# Mutating a minibinder against QsdR

The starting design is a helical minibinder of 65 residues that sits with its second and fourth helices against the target, a QsdR TetR regulatory C-terminal domain-containing protein from Actinomycetota.

Target sequence: MRTTSVDALAEAKRTFLRRQRVDMGVLAERLDISCVTLYHWVGSREELLVEVAWSLAEHTLGELDRPPREAGAERVVGLAVGFLEAAIGNPGMRHWLAHEGELAMRLLTRYDSGFQPRLVRVFLTVLREETDAGRLALPADLAEVAYVIVRIIESYTYLNLITGREPDVAKAESVLRMLLR

Starting binder: SDVRAELRRIARSIKNPDAREKIRDLVWFIRRQGLDGYQLTDEERARLAAGDEDAAHEIARKIQA

Structure prediction before any mutation:
């Protein structure tokens, strides 16, 4: 059977979710391709890790918002809280933060990796939909609100790395509700 | 004209979450390969819209062949 780059992404996702280090040499060997071919298909290990994380994030966000059960601010809060819960509860993410937490935080929060802008765009899209429908009215620029929602999610996702404390989703929810009142 | 937008719309319309995830893999593939001009065939659209779990990855294999 012909192996393609979607097989490489799928195998990397499985490795990540099994709480294993995504190693480019091991991945190439499992796929029966050269390392040169693998790098051509998916780029560097860091680029692949960003796409693994985004693939999992996009799936989670899509399932949480199918079809939205809540309206206005409640839809936005539910999506943000649900995503945070999924992120901190994900065994692959927990493992990655425990073993490569500084790398994970750098890759998922820097604009130039592409993860953060895509996450901001999801929340901006939802904010615009609810505002355009008249179900939400915020006295602020929606792009700034989307940015701040993502910063709040990041604050609680990486809370242990930043402060030594354990994430508390209920506190994140309280802050998000205050932002969106 | 934007095949990625078409694929995302199809993914939202189907019930099977595993099929949706594989369509998102195909979106990634198209972006990674710079293939926004790819034209889905009617058969490909029909398989994707039916929630056929094999369709998205088979399309990627066809293109990469």

On binder helix 2, Trp28 rests among target Ser5, Val6, Leu9, Val42 and Glu51, while charged side chains pair with target Lys13, Glu51 and Glu63. Helix 4 lies along the target's N-terminal stretch, from Met1 to Asp7. Each step makes a mutation in the best design so far. All structures and outcomes here come from computed predictions, not from binding measurements.

## Step 1: P17K

Q: What happens when lysine replaces Pro17 in binder helix 2?

A: P17K is predicted to be neutral and is not kept. Proline only grazes target His59 and Glu63, whereas lysine lies against both. Elsewhere, binder Trp28 gains a hydrogen bond to target Glu51 while binder Arg31 loses its salt bridge to that residue, among other shifts. The gains and losses may cancel.

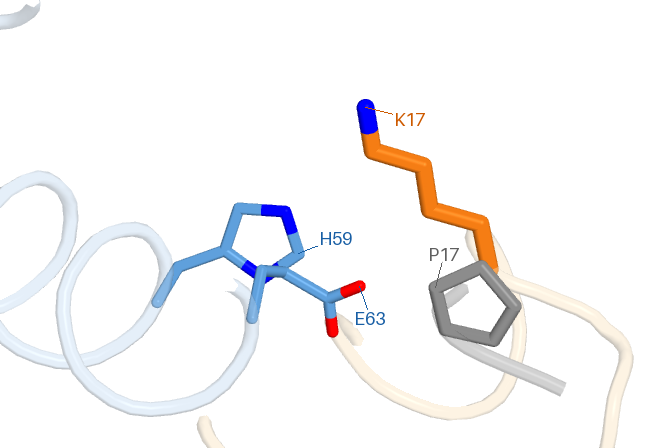
P17K beside target His59 and Glu63, with the old side chain in gray, the new one in orange and target residues in blue. Here and below, any dashes link polar atoms that lie close in one sampled model; some don't hold up in repeat predictions, and the text doesn't count them.

## Step 2: R8K

Q: How does lysine compare with Arg8 in binder helix 1?

A: R8K scores about level with the starting design, which stays in place. Arginine brushes target Glu58, and lysine makes no lasting contact. The charge is preserved, and there seems to be little interaction to lose.

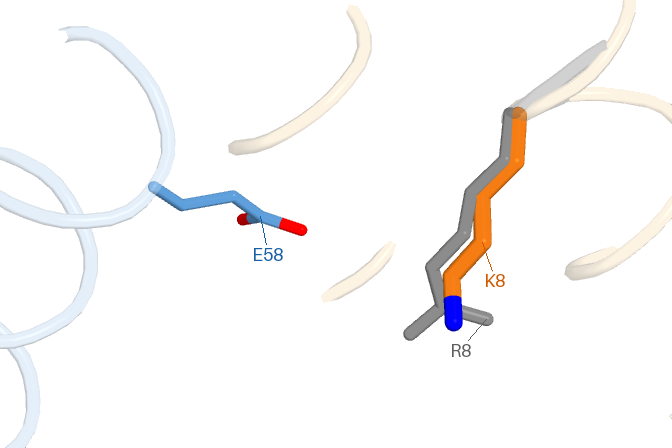
R8K with target Glu58.

## Step 3: R32S

Q: What follows from exchanging Arg32 in binder helix 2 for serine?

A: The modelled interaction gets weaker with R32S, so arginine stays. Its long side chain hydrogen-bonds to the backbone of target His40 and Trp41 and leans on Val42. Serine keeps none of this, probably because it is too short to reach.

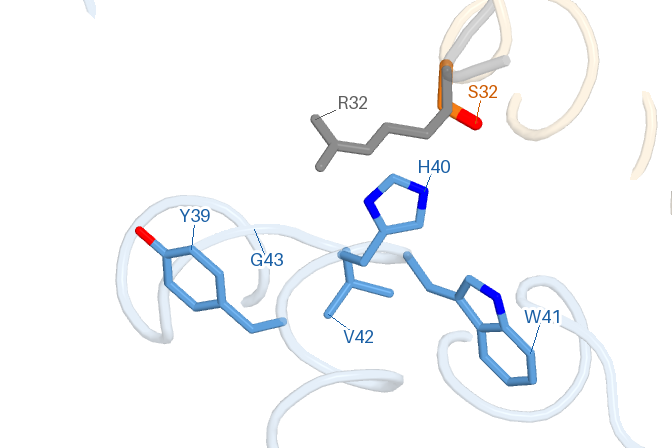
R32S with target Tyr39, His40, Trp41, Val42 and Gly43.

## Step 4: A65Y

Q: What does tyrosine do in place of Ala65, at the binder's C-terminus?

A: A65Y is predicted to be beneficial and is carried forward. Alanine has no stable contact, but tyrosine lies against target Arg2, Thr3 and Thr4 and hydrogen-bonds to the Thr3 backbone. The broad ring appears to extend the interface along the target's N-terminal loop.

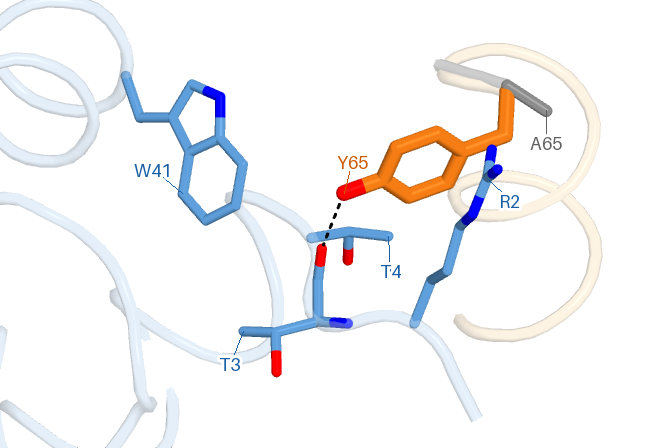
A65Y with target Arg2, Thr3, Thr4 and Trp41.

## Step 5: D25T

Q: How does the design fare with threonine for Asp25 in binder helix 2?

A: D25T scores far below the best design so far and is dropped. Aspartate forms a salt bridge with target Lys13, whereas uncharged threonine touches target Val6 and Leu9. That nonpolar contact seems a poor substitute for the charge pair. Other shifts may contribute, as binder Arg24 leaves target His59 and forms a salt bridge with Glu58.

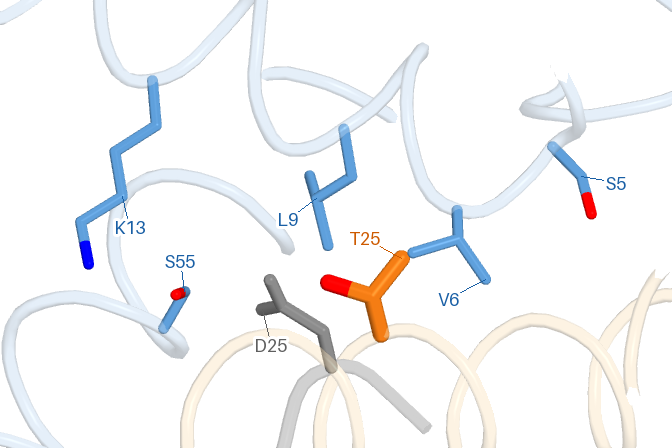
D25T with target Ser5, Val6, Leu9, Lys13 and Ser55.

## Step 6: R20E

Q: What is the effect of reversing the charge of Arg20 in binder helix 2?

A: With R20E the design is much less likely to bind, by the model, and arginine is retained. Arg20 pairs with target Glu63 and lies against target Arg66 despite their like charges. Glutamate pairs with Arg66 instead, which looks attractive on paper, but it gives up Glu63 and may be repelled by it. Binder Arg24 also loses target His59, and binder Trp28 loses target Val6.

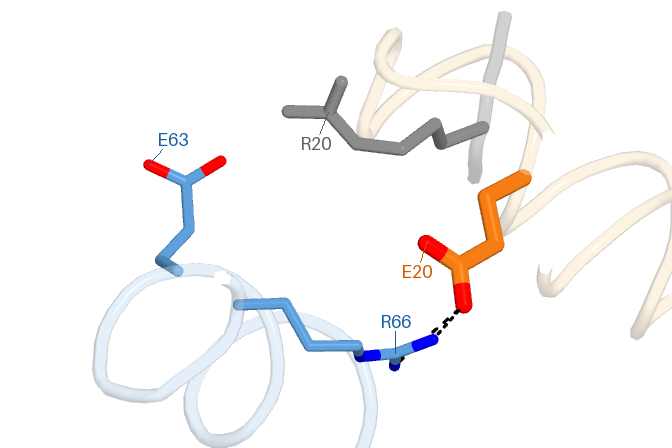
R20E with target Glu63 and Arg66.

## Step 7: Q33G

Q: What happens when Gln33 in binder helix 2 becomes glycine?

A: Q33G is predicted to be deleterious and is set aside. Glutamine's light contact with target Ser5 and Trp41 disappears, and binder Tyr65 no longer rests on target Thr3. Glycine's flexibility may also unsettle the helix.

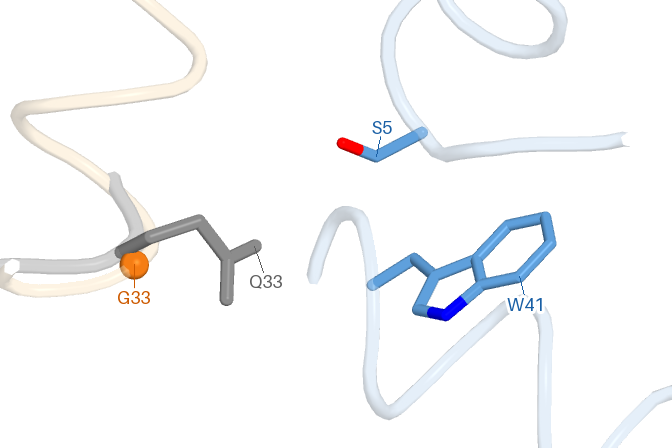
Q33G with target Ser5 and Trp41.

## Step 8: W28F

Q: How does phenylalanine compare with Trp28 in binder helix 2?

A: W28F makes the modelled interaction much weaker, so tryptophan stays. The smaller ring still meets target Ser5, Leu9, Val42 and Glu51 but misses Val6, and binder Gln64 loses its hydrogen bond to the target's Ser5 backbone. Tryptophan probably fills this largely nonpolar patch more completely.

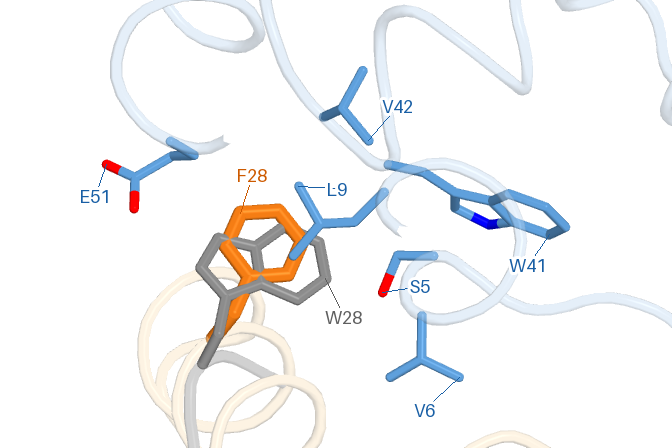
W28F with target Ser5, Val6, Leu9, Trp41, Val42 and Glu51.

## Step 9: R24S

Q: What does serine do in place of Arg24 in binder helix 2?

A: R24S leaves the prediction essentially unchanged and is not adopted. Arginine lies against target Glu58 and His59 and hydrogen-bonds to the latter, while serine merely skims Glu58. Those arginine contacts apparently add little, perhaps because water serves these polar groups about as well.

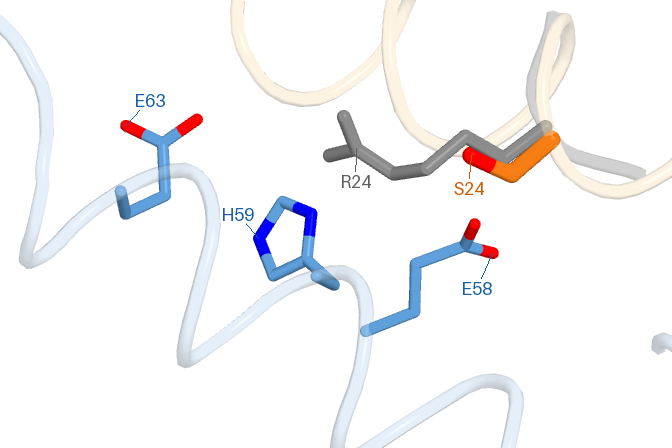
R24S with target Glu58, His59 and Glu63.

## Step 10: I14Q

Q: What follows from putting glutamine at Ile14, in the loop between binder helices 1 and 2?

A: I14Q scores below the best design so far and is discarded. Isoleucine has only a glancing contact with target Arg66, and glutamine has no steady partner, while binder Gln64 gains a hydrogen bond to target Ser5. The contacts do not explain the decline; isoleucine may support the binder's own fold.

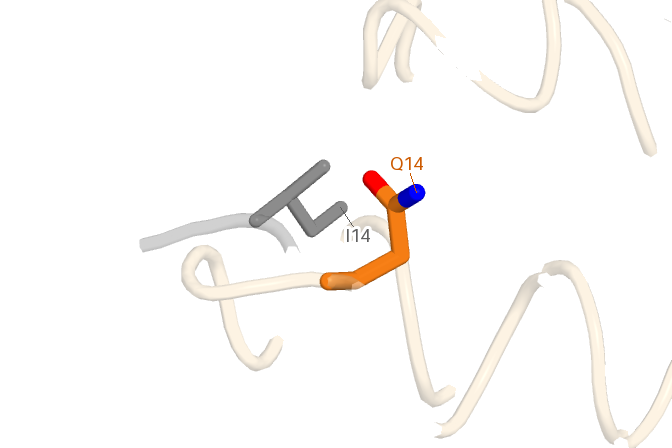
I14Q, with no target residue near enough to be drawn.

## Step 11: E21D

Q: What is the effect of shortening Glu21 in binder helix 2 to aspartate?

A: The modelled interaction gets stronger, and E21D joins A65Y in the best design so far. Glutamate forms a salt bridge with target Lys13, whereas aspartate sits against target His59 and hydrogen-bonds to it. Binder Arg24 lets go of His59, and binder Tyr65 stops resting on target Thr3. The shorter acid may be the better partner for the histidine, with binder Asp25 still there to pair with target Lys13.

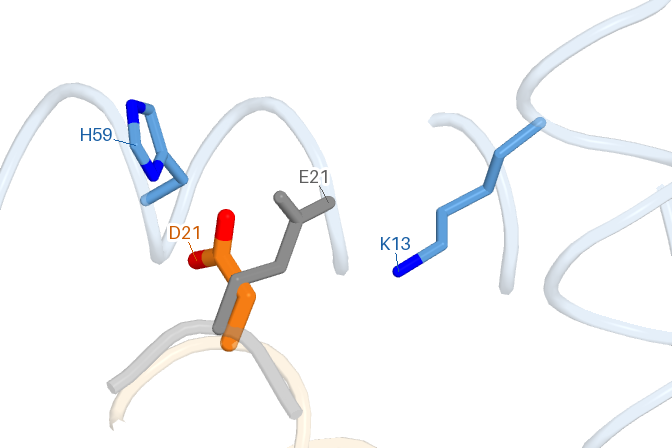
E21D with target Lys13 and His59.

## Step 12: W28F

Q: How does phenylalanine fare at binder position 28 with E21D in place?

A: W28F is again predicted to be strongly deleterious and is rejected. This time the ring misses both Ser5 and Val6 of the target. Binder Arg32, Arg61 and Tyr65 also lose contacts with target His40, Arg2 and Thr4, respectively. The repeated result supports the idea that this patch needs the larger ring.

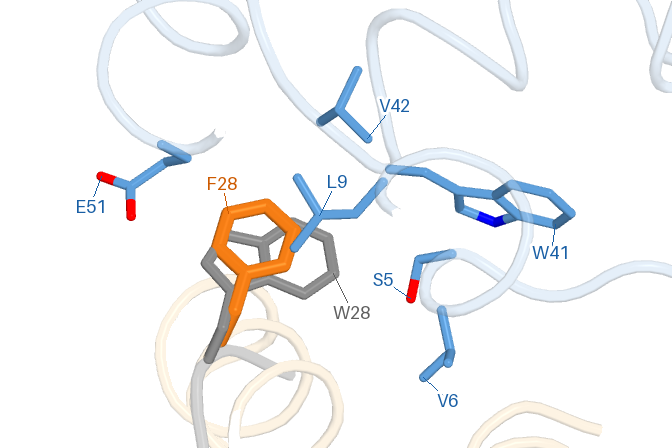
W28F with target Ser5, Val6, Leu9, Trp41, Val42 and Glu51.

## Step 13: R32S

Q: What does serine at binder position 32 do alongside A65Y and E21D?

A: R32S now scores far below the best design so far, and arginine remains. As before, the hydrogen bonds to the backbone of target His40 and Trp41 vanish, along with the Val42 contact. The penalty is larger than in step 3, a difference these contacts do not account for.

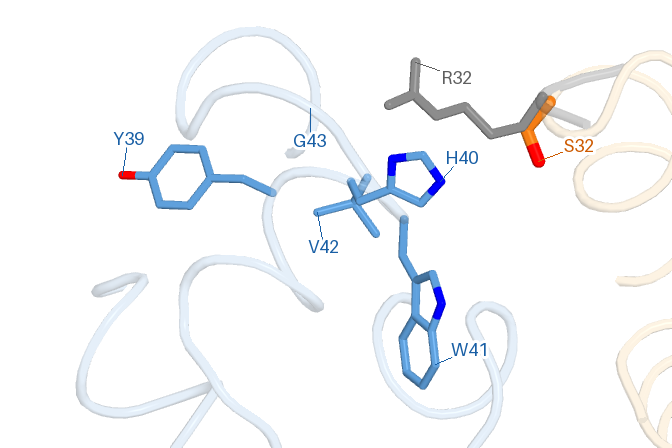
R32S with target Tyr39, His40, Trp41, Val42 and Gly43.

## Step 14: Q33W

Q: What happens when Gln33 in binder helix 2 becomes tryptophan?

A: Q33W makes the design more likely to bind, by the model, and is kept. Where glutamine only brushes target Ser5 and Trp41, tryptophan settles against Trp41. Together with the decline for glycine, this suggests that the position benefits from a side chain broad enough to cover that aromatic residue.

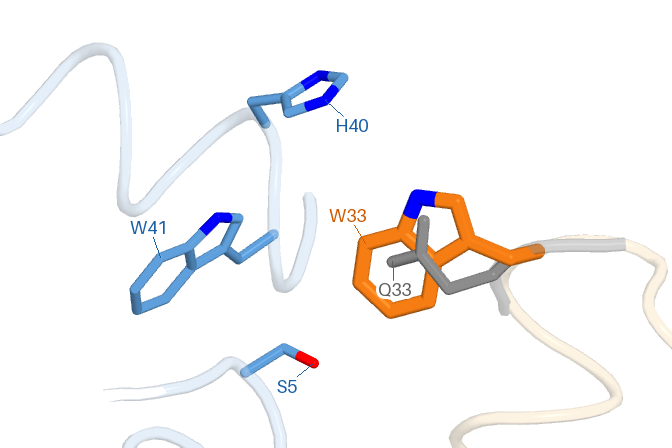
Q33W with target Ser5, His40 and Trp41.

## Step 15: H57Y

Q: How does tyrosine compare with His57 in binder helix 4?

A: H57Y is predicted to be neutral, so histidine stays. Both touch target Val6, and tyrosine also reaches target Asp7 and Ala10 and hydrogen-bonds to the Val6 backbone. Binder Asp25 shifts from target Val6 to Leu9. The contacts leave it unclear why the wider footprint brings no gain.

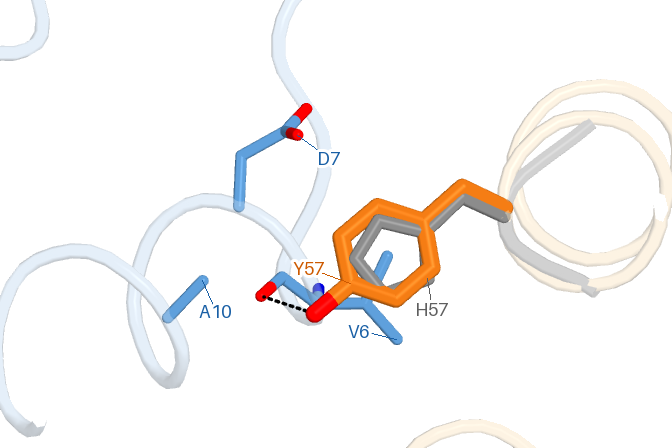
H57Y with target Val6, Asp7 and Ala10.

## Step 16: R24G

Q: What does glycine do in place of Arg24 in binder helix 2?

A: R24G scores on a par with the best design so far and is not taken up. Arginine's contact with target Glu58 dwindles to a graze. The backbone of binder Arg12 loses its hydrogen bond to target Arg66, while binder Asp25 picks up target Leu9. As with serine, the result suggests that Arg24's side chain is dispensable.

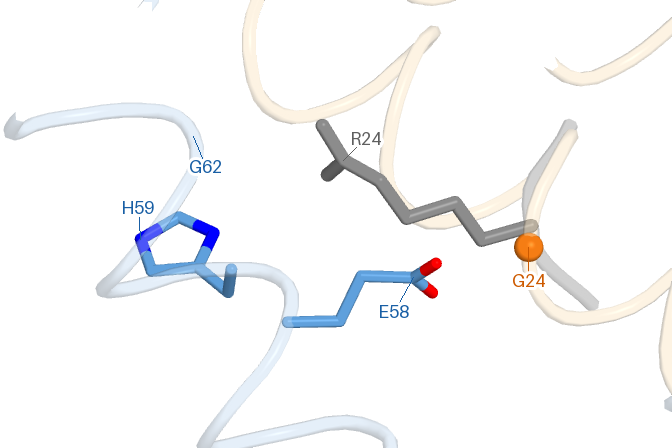
R24G with target Glu58, His59 and Gly62.

## The design with E21D, Q33W and A65Y

The best design overall comes from step 14. It scores far above the starting design, and its interface is predicted with confidence.

Final binder: SDVRAELRRIARSIKNPDARDKIRDLVWFIRRWGLDGYQLTDEERARLAAGDEDAAHEIARKIQY

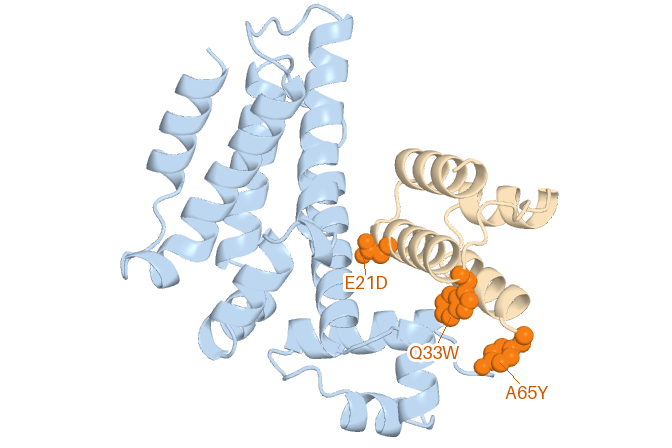
The whole final complex, with the target in pale blue, the binder in pale orange and the side chains changed by E21D, Q33W and A65Y as orange spheres.

## What this target wants from a binder

The predictions favor an interface carried by binder helix 2. It uses tryptophan at position 28 against target Val6, Leu9 and Val42, and arginine at 32 to reach the backbone of target His40 and Trp41. Matched charges complete this core, with binder Asp25 facing target Lys13 and binder Arg20 facing target Glu63.

Around it, the model prefers large aromatic side chains where contact is otherwise sparse: binder Trp33 against target Trp41, and binder Tyr65 along the target's N-terminal loop. At binder position 21, it prefers aspartate meeting target His59 to the longer glutamate. Binder positions 8, 17, 24 and 57 tolerate the mutations tried, without predicted gain.

In the binder, the predictions argue against shrinking Trp28 or Arg32, removing the charge of Asp25, reversing that of Arg20, and placing glycine at 33 or glutamine at 14. A new contact is best judged together with whatever it displaces.